# Mutating a minibinder against RPC9

The target is DNA-directed RNA polymerase III subunit RPC9 from Teratosphaeriaceae.

Target sequence: MKILDAGTEPLSNVDVLRWIKAKREQHAAEDKDDRKANRKPTQRPQNFLDALEKHERVLESNAYPYTNNPDSYNNYKAMEELDNKIVDRIISPLNESYRGSGMTAEELEKTLGKEHEAKSLTETEHLMIYNHAPKAVEMLQPMIENVEERFTAEEQETLVEAIKETYRQSEK

Starting binder: SIARLLRRVAHFLEQVEDGYRPLTSEFSRFLQQLEVILEAARANGDSEEDIRAVEAAIEAVRAAKEAHERQ

Predicted starting complex, target first:
Amino acid sequence: MKILDAGTEPLSNVDVLRWIKAKREQHAAEDKDDRKANRKPTQRPQNFLDALEKHERVLESNAYPYTNNPDSYNNYKAMEELDNKIVDRIISPLNESYRGSGMTAEELEKTLGKEHEAKSLTETEHLMIYNHAPKAVEMLQPMIENVEERFTAEEQETLVEAIKETYRQSEK
Amino acid sequence: SIARLLRRVAHFLEQVEDGYRPLTSEFSRFLQQLEVILEAARANGDSEEDIRAVEAAIEAVRAAKEAHERQ
């Protein structure tokens, strides 16, 4: 059974949960209107309703960061906030290490271009982190492609702290 | 050469003008790279033409970032 057709863009876990709740509210409103008008209530397939309920229970699990951190997930700017921290805490110190190095502009363009590309999270990586907000360095590998090649061990620790500060504000 | 970076900046700004909605940090990444390169170009005595081109790119990215943040 097809519950969602998100078309061409991926949905976060909180987007799916929000859709499920809105759909249930829609059904409740339709049933209330039908009762007031003495119309037969809409019969909806039970296996569709069971699938919605099952997905809602999974998505409301305490294992997900938005369940215990609603303030971190009350808008969609958290990915931008995380990436700003990556720039401030990883990219900026990297750039400072090259100031006064004696390298030519051409050498710097090549070197920094590669470093910046390596440390740029993809949309998919941002979405994985948004959904799971890892609390430990070992959890980065399933979410960030080639993380050990792209980030030093120190940078990986910095990244986990930035993730916790961004997505787990209520978990101190 | 710095020409490749300048072409990447111009392409990025054209995409933003055409409706691409980047993270604000993408502007910051370009600005930080351009500023490090500008400093090196000045220290190494690169041509005034190259220095002015990098300075113009910095100003263009700053203006685009400010416009983006207002949206």
């Amino acid at each position: 059974m097809k519950i969602l057709d998100a078309g061409t863009e991926p949905l976060s876990n909180v987007d799916v949960l929000r859709w499920i709740k809105a759909k249930r509210e829609q059904h409740a409103a339709e049933d209330k209107d039908d009762r007031k008008a003495n119309r037969k209530p809409t019969q909806r397939p039970q296996n569709f309703l069971d699938a919605l309920e099952k997905h809602e229970r999974v998505l409301e699990s305490n294992a997900y960061p938005y369940t215990n951190n609603p303030d971190s997930y009350n808008n969609y700017k958290a990915m931008e906030e995380l990436d700003n921290k990556i720039v401030d805490r990883i990219i900026s110190p990297l750039n400072e290490s090259y100031r006064g190095s004696g390298m030519t502009a051409e050498e710097l363009e090549k070197t920094l271009g590669k470093e910046h590309e390596a440390k740029s999270l993809t949309e998919t990586e941002h979405l994985m982190i948004y959904n799971h907000a890892p609390k430990a360095v070992e959890m980065l590998q399933p979410m960030i492609e080639n993380v050990e090649e792209r980030f030093t061990a120190e940078e990986q620790e910095t990244l986990v702290e930035a993730i916790k500060e961004t997505y787990r504000q209520s978990e101190k | 050469s710095i020409a490749r970076l300048l072409r990447r900046v111009a392409h990025f700004l054209e995409q933003v003008e055409d409706g691409y909605r980047p993270l604000t940090s993408e502007f910051s990444r370009f600005l930080q790279q351009l500023e490090v390169i500008l400093e090196a170009a000045r220290a190494n005595g690169d041509s005034e033409e190259d220095i002015r081109a990098v300075e113009a790119a910095i100003e263009a990215v700053r203006a685009a970032k400010e416009a983006h943040e207002r949206q």

All structures and binding changes here come from computational prediction, not laboratory measurement.

## Design 1: Leu23Phe and Asn44His

In the starting binder, our first template, loop residue Leu23 rests against target Glu80 and Asp83. Asn44, in helix 2, hydrogen-bonds to the backbone of target Met103. Leu23Phe and Asn44His together favorably shift predicted binding.

Phe23 keeps leucine's partners and adds target Met79 and His126. His44 bonds to the Gly102 backbone and lies along the target's Gly102–Thr104 loop. Both rings probably cover more surface, though their contributions cannot be separated. Both are carried forward.

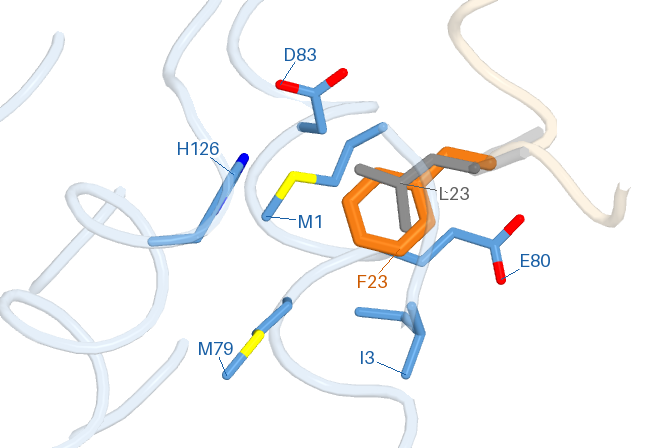
Leu23Phe near target Met79, Glu80, Asp83 and His126, with the old side chain gray, the new one orange and target residues blue. Each close-up shows one of several predicted models, with close polar atoms joined by dashes; only those that persist from model to model count as bonds in the text.

## Design 2: Glu35Ile and Ala40Leu

In helix 2, Glu35 grazes target Arg99, and Ala40 lightly touches target Met103, Thr104, Ala105 and Leu108. In the model, Glu35Ile with Ala40Leu appears to compromise binding severely.

Leu40 meets Ala105, but the binder loses the His44 contacts with target Gly102 and Met103, and a Thr24 hydrogen bond to target Glu80. Leucine may be too bulky here, or the negative charge near Arg99 may be missed. The template stands.

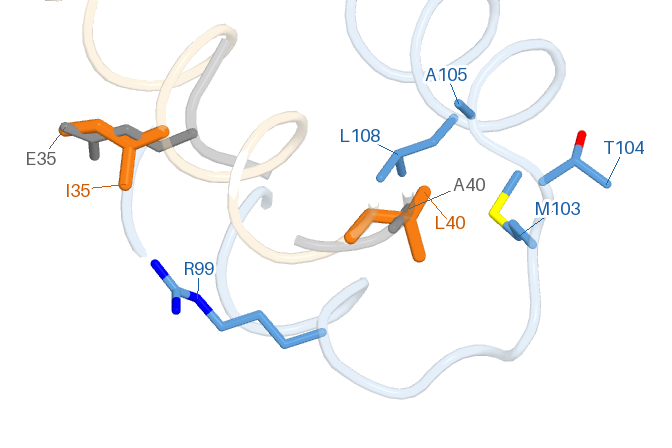
Glu35Ile and Ala40Leu with target Arg99, Met103, Thr104, Ala105 and Leu108.

## Design 3: Phe23Gln and Glu35Ala

Phe23 spans target Met79, Glu80, Asp83 and His126, while Glu35 skims target Arg99. For Phe23Gln with Glu35Ala, the predicted result is a large loss relative to the template.

Gln23 retains only Glu80, and binder Ser25 leaves target Asn84. Losing the ring is a plausible cause, but this design and the previous one both remove Glu35, so that charge may matter too. Neither mutation is kept.

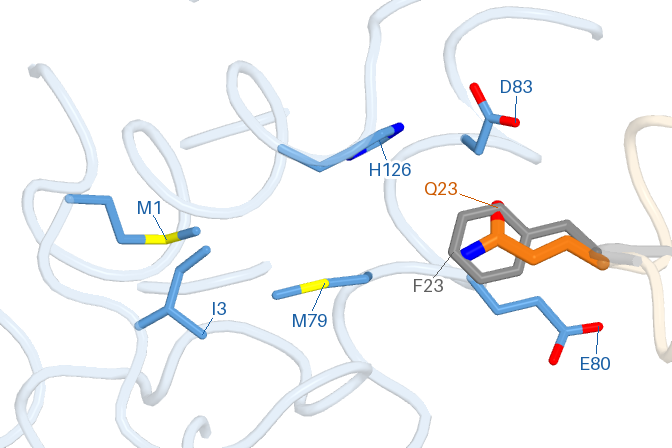
Phe23Gln with target Met79, Glu80, Asp83 and His126.

## Design 4: Ser25Asp and Arg29Glu

In helix 2, Ser25 hydrogen-bonds to target Asp83. Arg29 forms a salt bridge with that same aspartate, touches target Val87 and bonds to Ser120 and the Lys119 backbone. Under Ser25Asp and Arg29Glu, the interaction is predicted to be strongly disfavored.

The model cannot place this binder reliably, so its contacts are unknown. Replacing both partners of Asp83 with acids would be expected to cause repulsion. The pair is discarded.

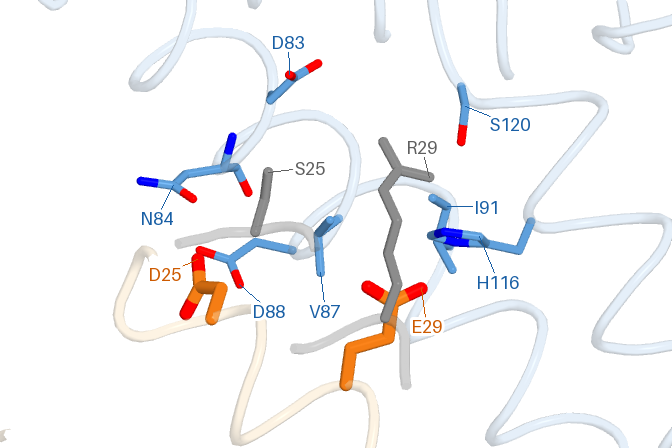
Ser25Asp and Arg29Glu with target Asp83, Asn84, Val87 and Ser120.

## Design 5: Ser28Thr

Ser28, in helix 2, only brushes target Val87. The Ser28Thr variant is predicted to engage the target more strongly than the template does.

Thr28 sits against Val87, and binder Gln32 gains a hydrogen bond to target Ser92, although binder Glu39 loses some contact with Arg99. The added methyl group plausibly suits the nonpolar valine. Thr28 joins the template.

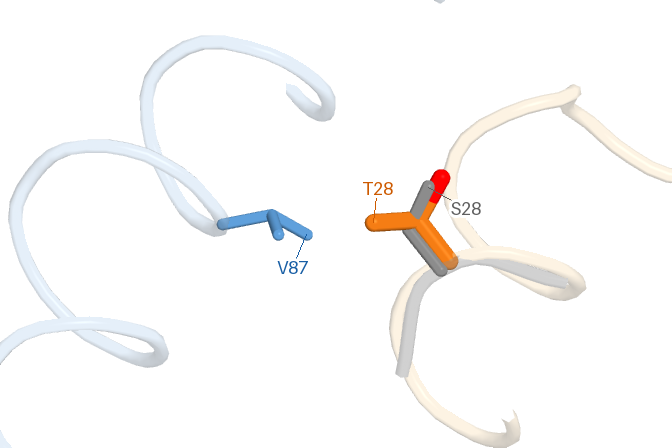
Ser28Thr beside target Val87.

## Design 6: Leu5Lys

Leu5, in helix 1, has marginal contact with target Glu109. Placed in the template, Leu5Lys leaves predicted binding about where it was.

Lys5 lies against Glu109 without forming a salt bridge. Binder Gln33 gains contact with target Leu112, while binder Ile37 loses Ala105 and Leu108, so the changes may cancel. Leu5 stays.

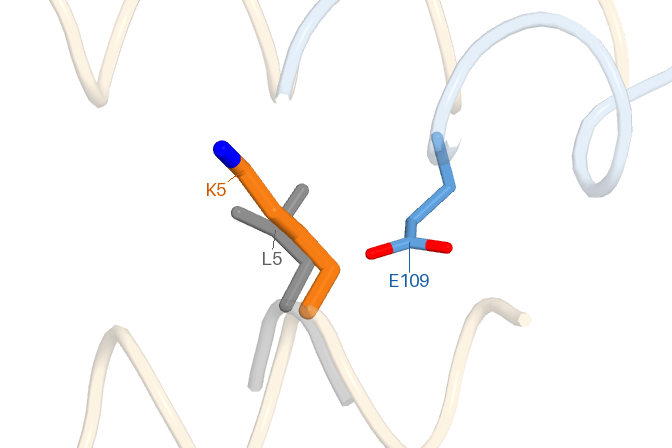
Leu5Lys beside target Glu109.

## Design 7: Gln33Leu

In the current template, helix 2 residue Gln33 only skims target Glu109, Leu112, Gly113 and His116. Computationally, Gln33Leu appears to boost binding.

The binder repositions, seating Leu33 against Leu112, Gly113 and His116. Binder Arg8 gains a salt bridge to target Glu117, while Arg29 loses its bond to target Ser120. Leucine probably suits this largely nonpolar patch better than an amide does. It is carried forward.

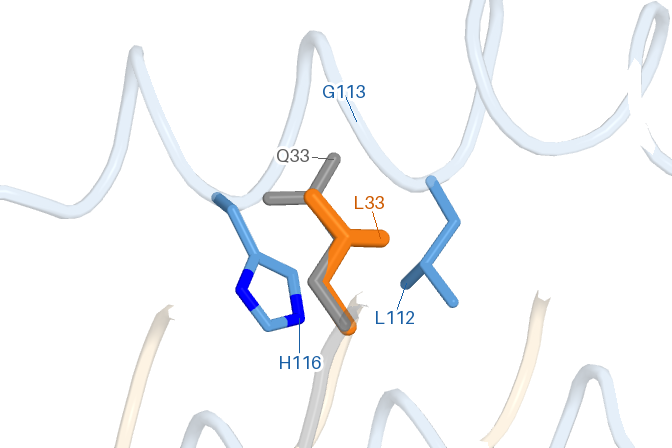
Gln33Leu with target Leu112, Gly113 and His116, the old binder overlaid on the new pose.

## Design 8: Arg29Tyr

Arg29 still pairs with target Asp83, touches Val87 and bonds to the Lys119 backbone. For Arg29Tyr, the computed result is a large loss against the template.

In an altered pose, Tyr29 contacts target Val87, Ile91, His116, Lys119 and Ser120, but the salt bridge is gone. Broader contact apparently cannot replace the positive charge, consistent with design 4. Arg29 stays.

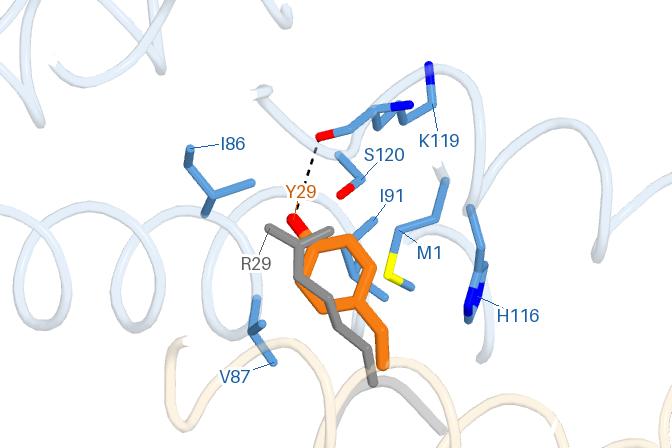
Arg29Tyr with target Val87, Ile91, His116, Lys119 and Ser120.

## Design 9: Thr28Glu

Since Leu33 was adopted, Thr28 only grazes target Val87. Under Thr28Glu, the interaction is expected to be essentially unaffected.

The binder moves, and Glu28 touches Val87 just as lightly. The position now seems peripheral, so threonine's earlier benefit may have depended on the earlier pose. Thr28 remains.

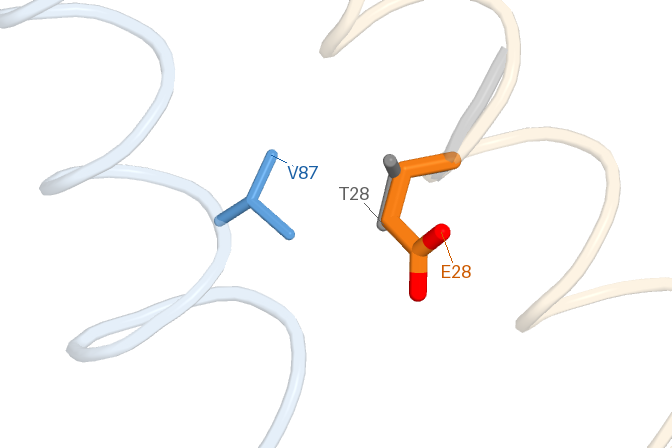
Thr28Glu beside target Val87.

## Design 10: Leu33Val

Leu33 covers target Leu112, Gly113 and His116. The Leu33Val variant is predicted to engage the target less strongly than the template does.

Val33 reaches only His116, and as the binder resettles, its Arg8 loses the salt bridge to target Glu117. Valine is nonpolar but shorter, suggesting that reach matters as well as hydrophobicity. Leu33 stays.

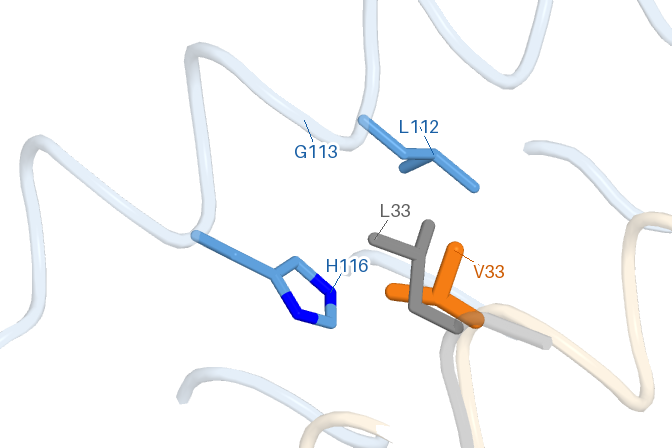
Leu33Val with target Leu112, Gly113 and His116.

## Design 11: Tyr20Phe and Ala67Trp

Neither loop residue Tyr20 nor helix 3 residue Ala67 touches the target consistently. Tyr20Phe and Ala67Trp together leave modelled binding about level with the template.

Phe20 remains uninvolved and Trp67 just reaches target Asn13, probably too little to matter. A change in pose brings binder Glu26 near the like-charged target Asp83, with no evident net cost. Neither mutation is kept.

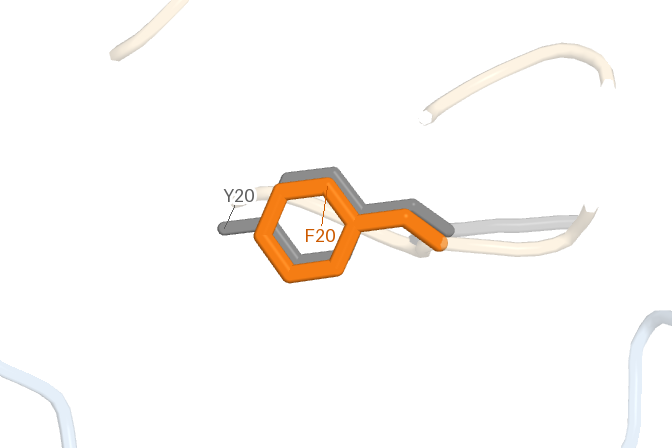
Tyr20Phe with the old binder overlaid on the new pose and no target residue close enough to draw.

## Design 12: Asp18Glu

Asp18, in helix 1, has no lasting target contact. In the prediction, Asp18Glu appears to be neutral.

The binder's placement changes, but the longer acid still finds no stable partner, which likely explains the result. The template is unchanged.

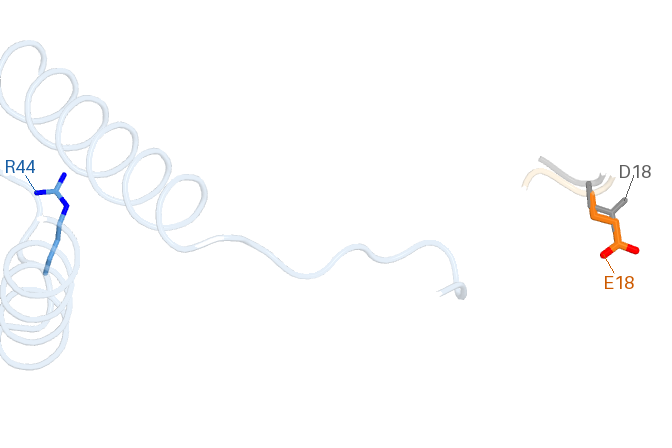
Asp18Glu with target Arg44.

## Design 13: Pro22Met

Loop residue Pro22 brushes target Tyr76. For Pro22Met, the predicted result is near parity with the template.

The binder adjusts, Met22 makes a backbone hydrogen bond with Tyr76, and binder Arg21 leans on that tyrosine. The contacts do not explain why no gain follows. Pro22 stays.

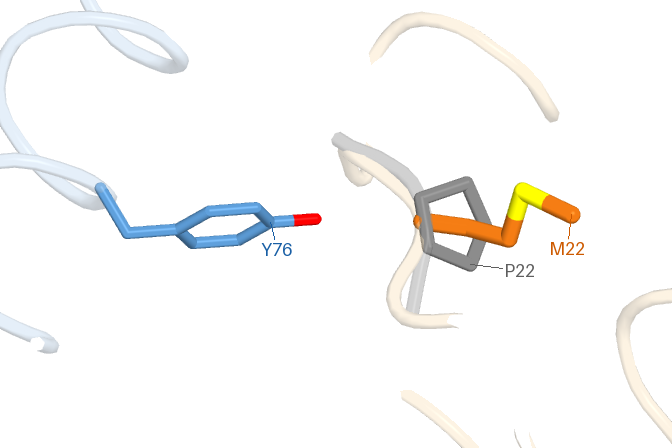
Pro22Met beside target Tyr76, the old binder overlaid on the new pose.

## Design 14: Tyr20Trp

Tyr20 has no regular partner on the target. Under Tyr20Trp, predicted binding is largely unaffected.

Trp20 finds none either, and the binder again moves its Glu26 near target Asp83. As with phenylalanine, this ring seems to lie outside the interface. Tyr20 stays.

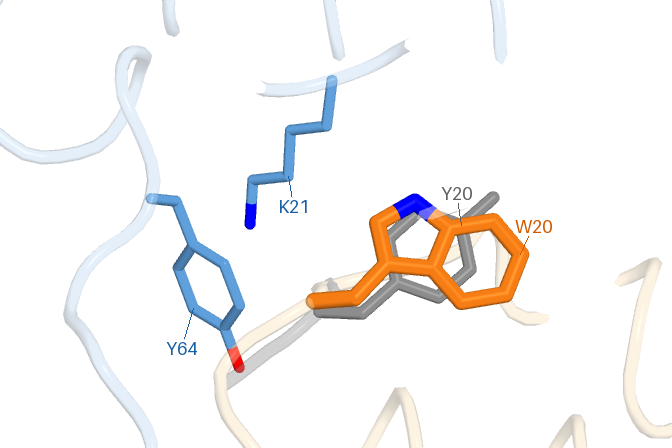
Tyr20Trp with target Lys21 and Tyr64, the old binder overlaid on the new pose.

## Design 15: Ala3Ile

Ala3, in helix 1, lightly touches target Asn13. The Ala3Ile variant is predicted to engage the target about as strongly as the template does.

After the binder repositions, Ile3 has no consistent contact, suggesting the original touch contributes little. Ala3 stays.

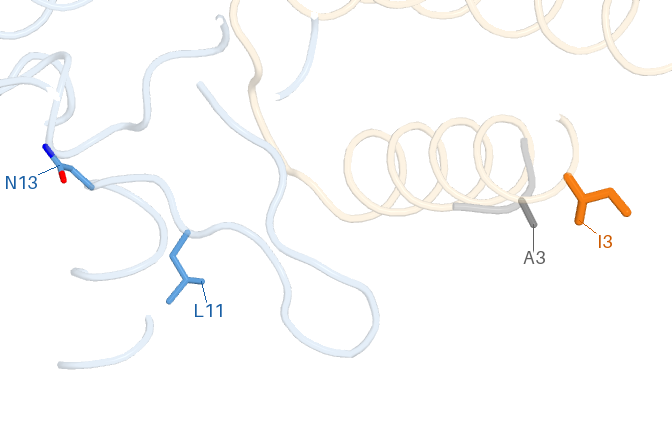
Ala3Ile with target Leu11 and Asn13.

## The final design

The best overall is design 7, carrying Leu23Phe, Ser28Thr, Gln33Leu and Asn44His. Its interface is modelled with confidence, and its predicted binding is far better than that of the starting binder.

Final binder: SIARLLRRVAHFLEQVEDGYRPFTSEFTRFLQLLEVILEAARAHGDSEEDIRAVEAAIEAVRAAKEAHERQ

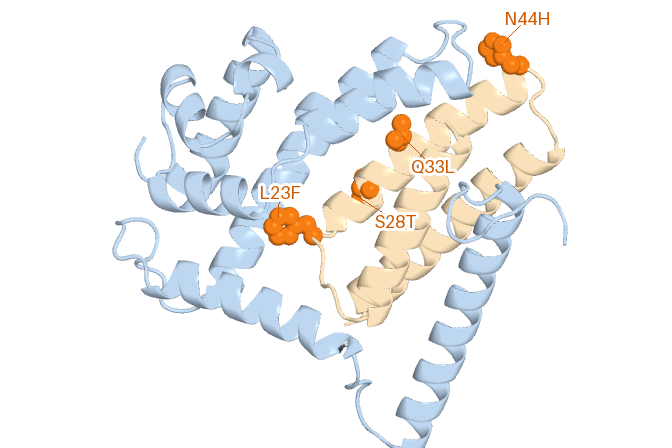
The final complex, with the target pale blue, the binder pale orange and side chains that differ from the start as orange spheres.

## What this target wants

The predictions favor an interface carried by binder helix 2 and the loop before it. Around target Glu80 and Asp83, they favor hydrogen-bonding Thr24 and Ser25 and, most clearly, positively charged Arg29. Along target Ala105 to His116, they favor nonpolar side chains: Leu33, with the untested Val36 and Ile37. Rings at binder positions 23 and 44 are favored as a pair, and Thr28 is preferred to serine, although glutamate does about as well in the final pose.

The modelled interface also holds hydrogen bonds from binder Gln32 to target Ser92 and Asn95, and salt bridges from binder Arg4, Arg8 and Glu39 to target Glu109, Glu117 and Arg99, respectively.

The predictions argue against acids facing target Asp83, and against tyrosine at binder position 29 or valine at 33. Enlarging Ala40, removing the Phe23 ring and replacing Glu35 are all suspect, though none is tested alone. The mutations tried at binder positions 3, 5, 18, 20, 22 and 67 offer no clear predicted gain.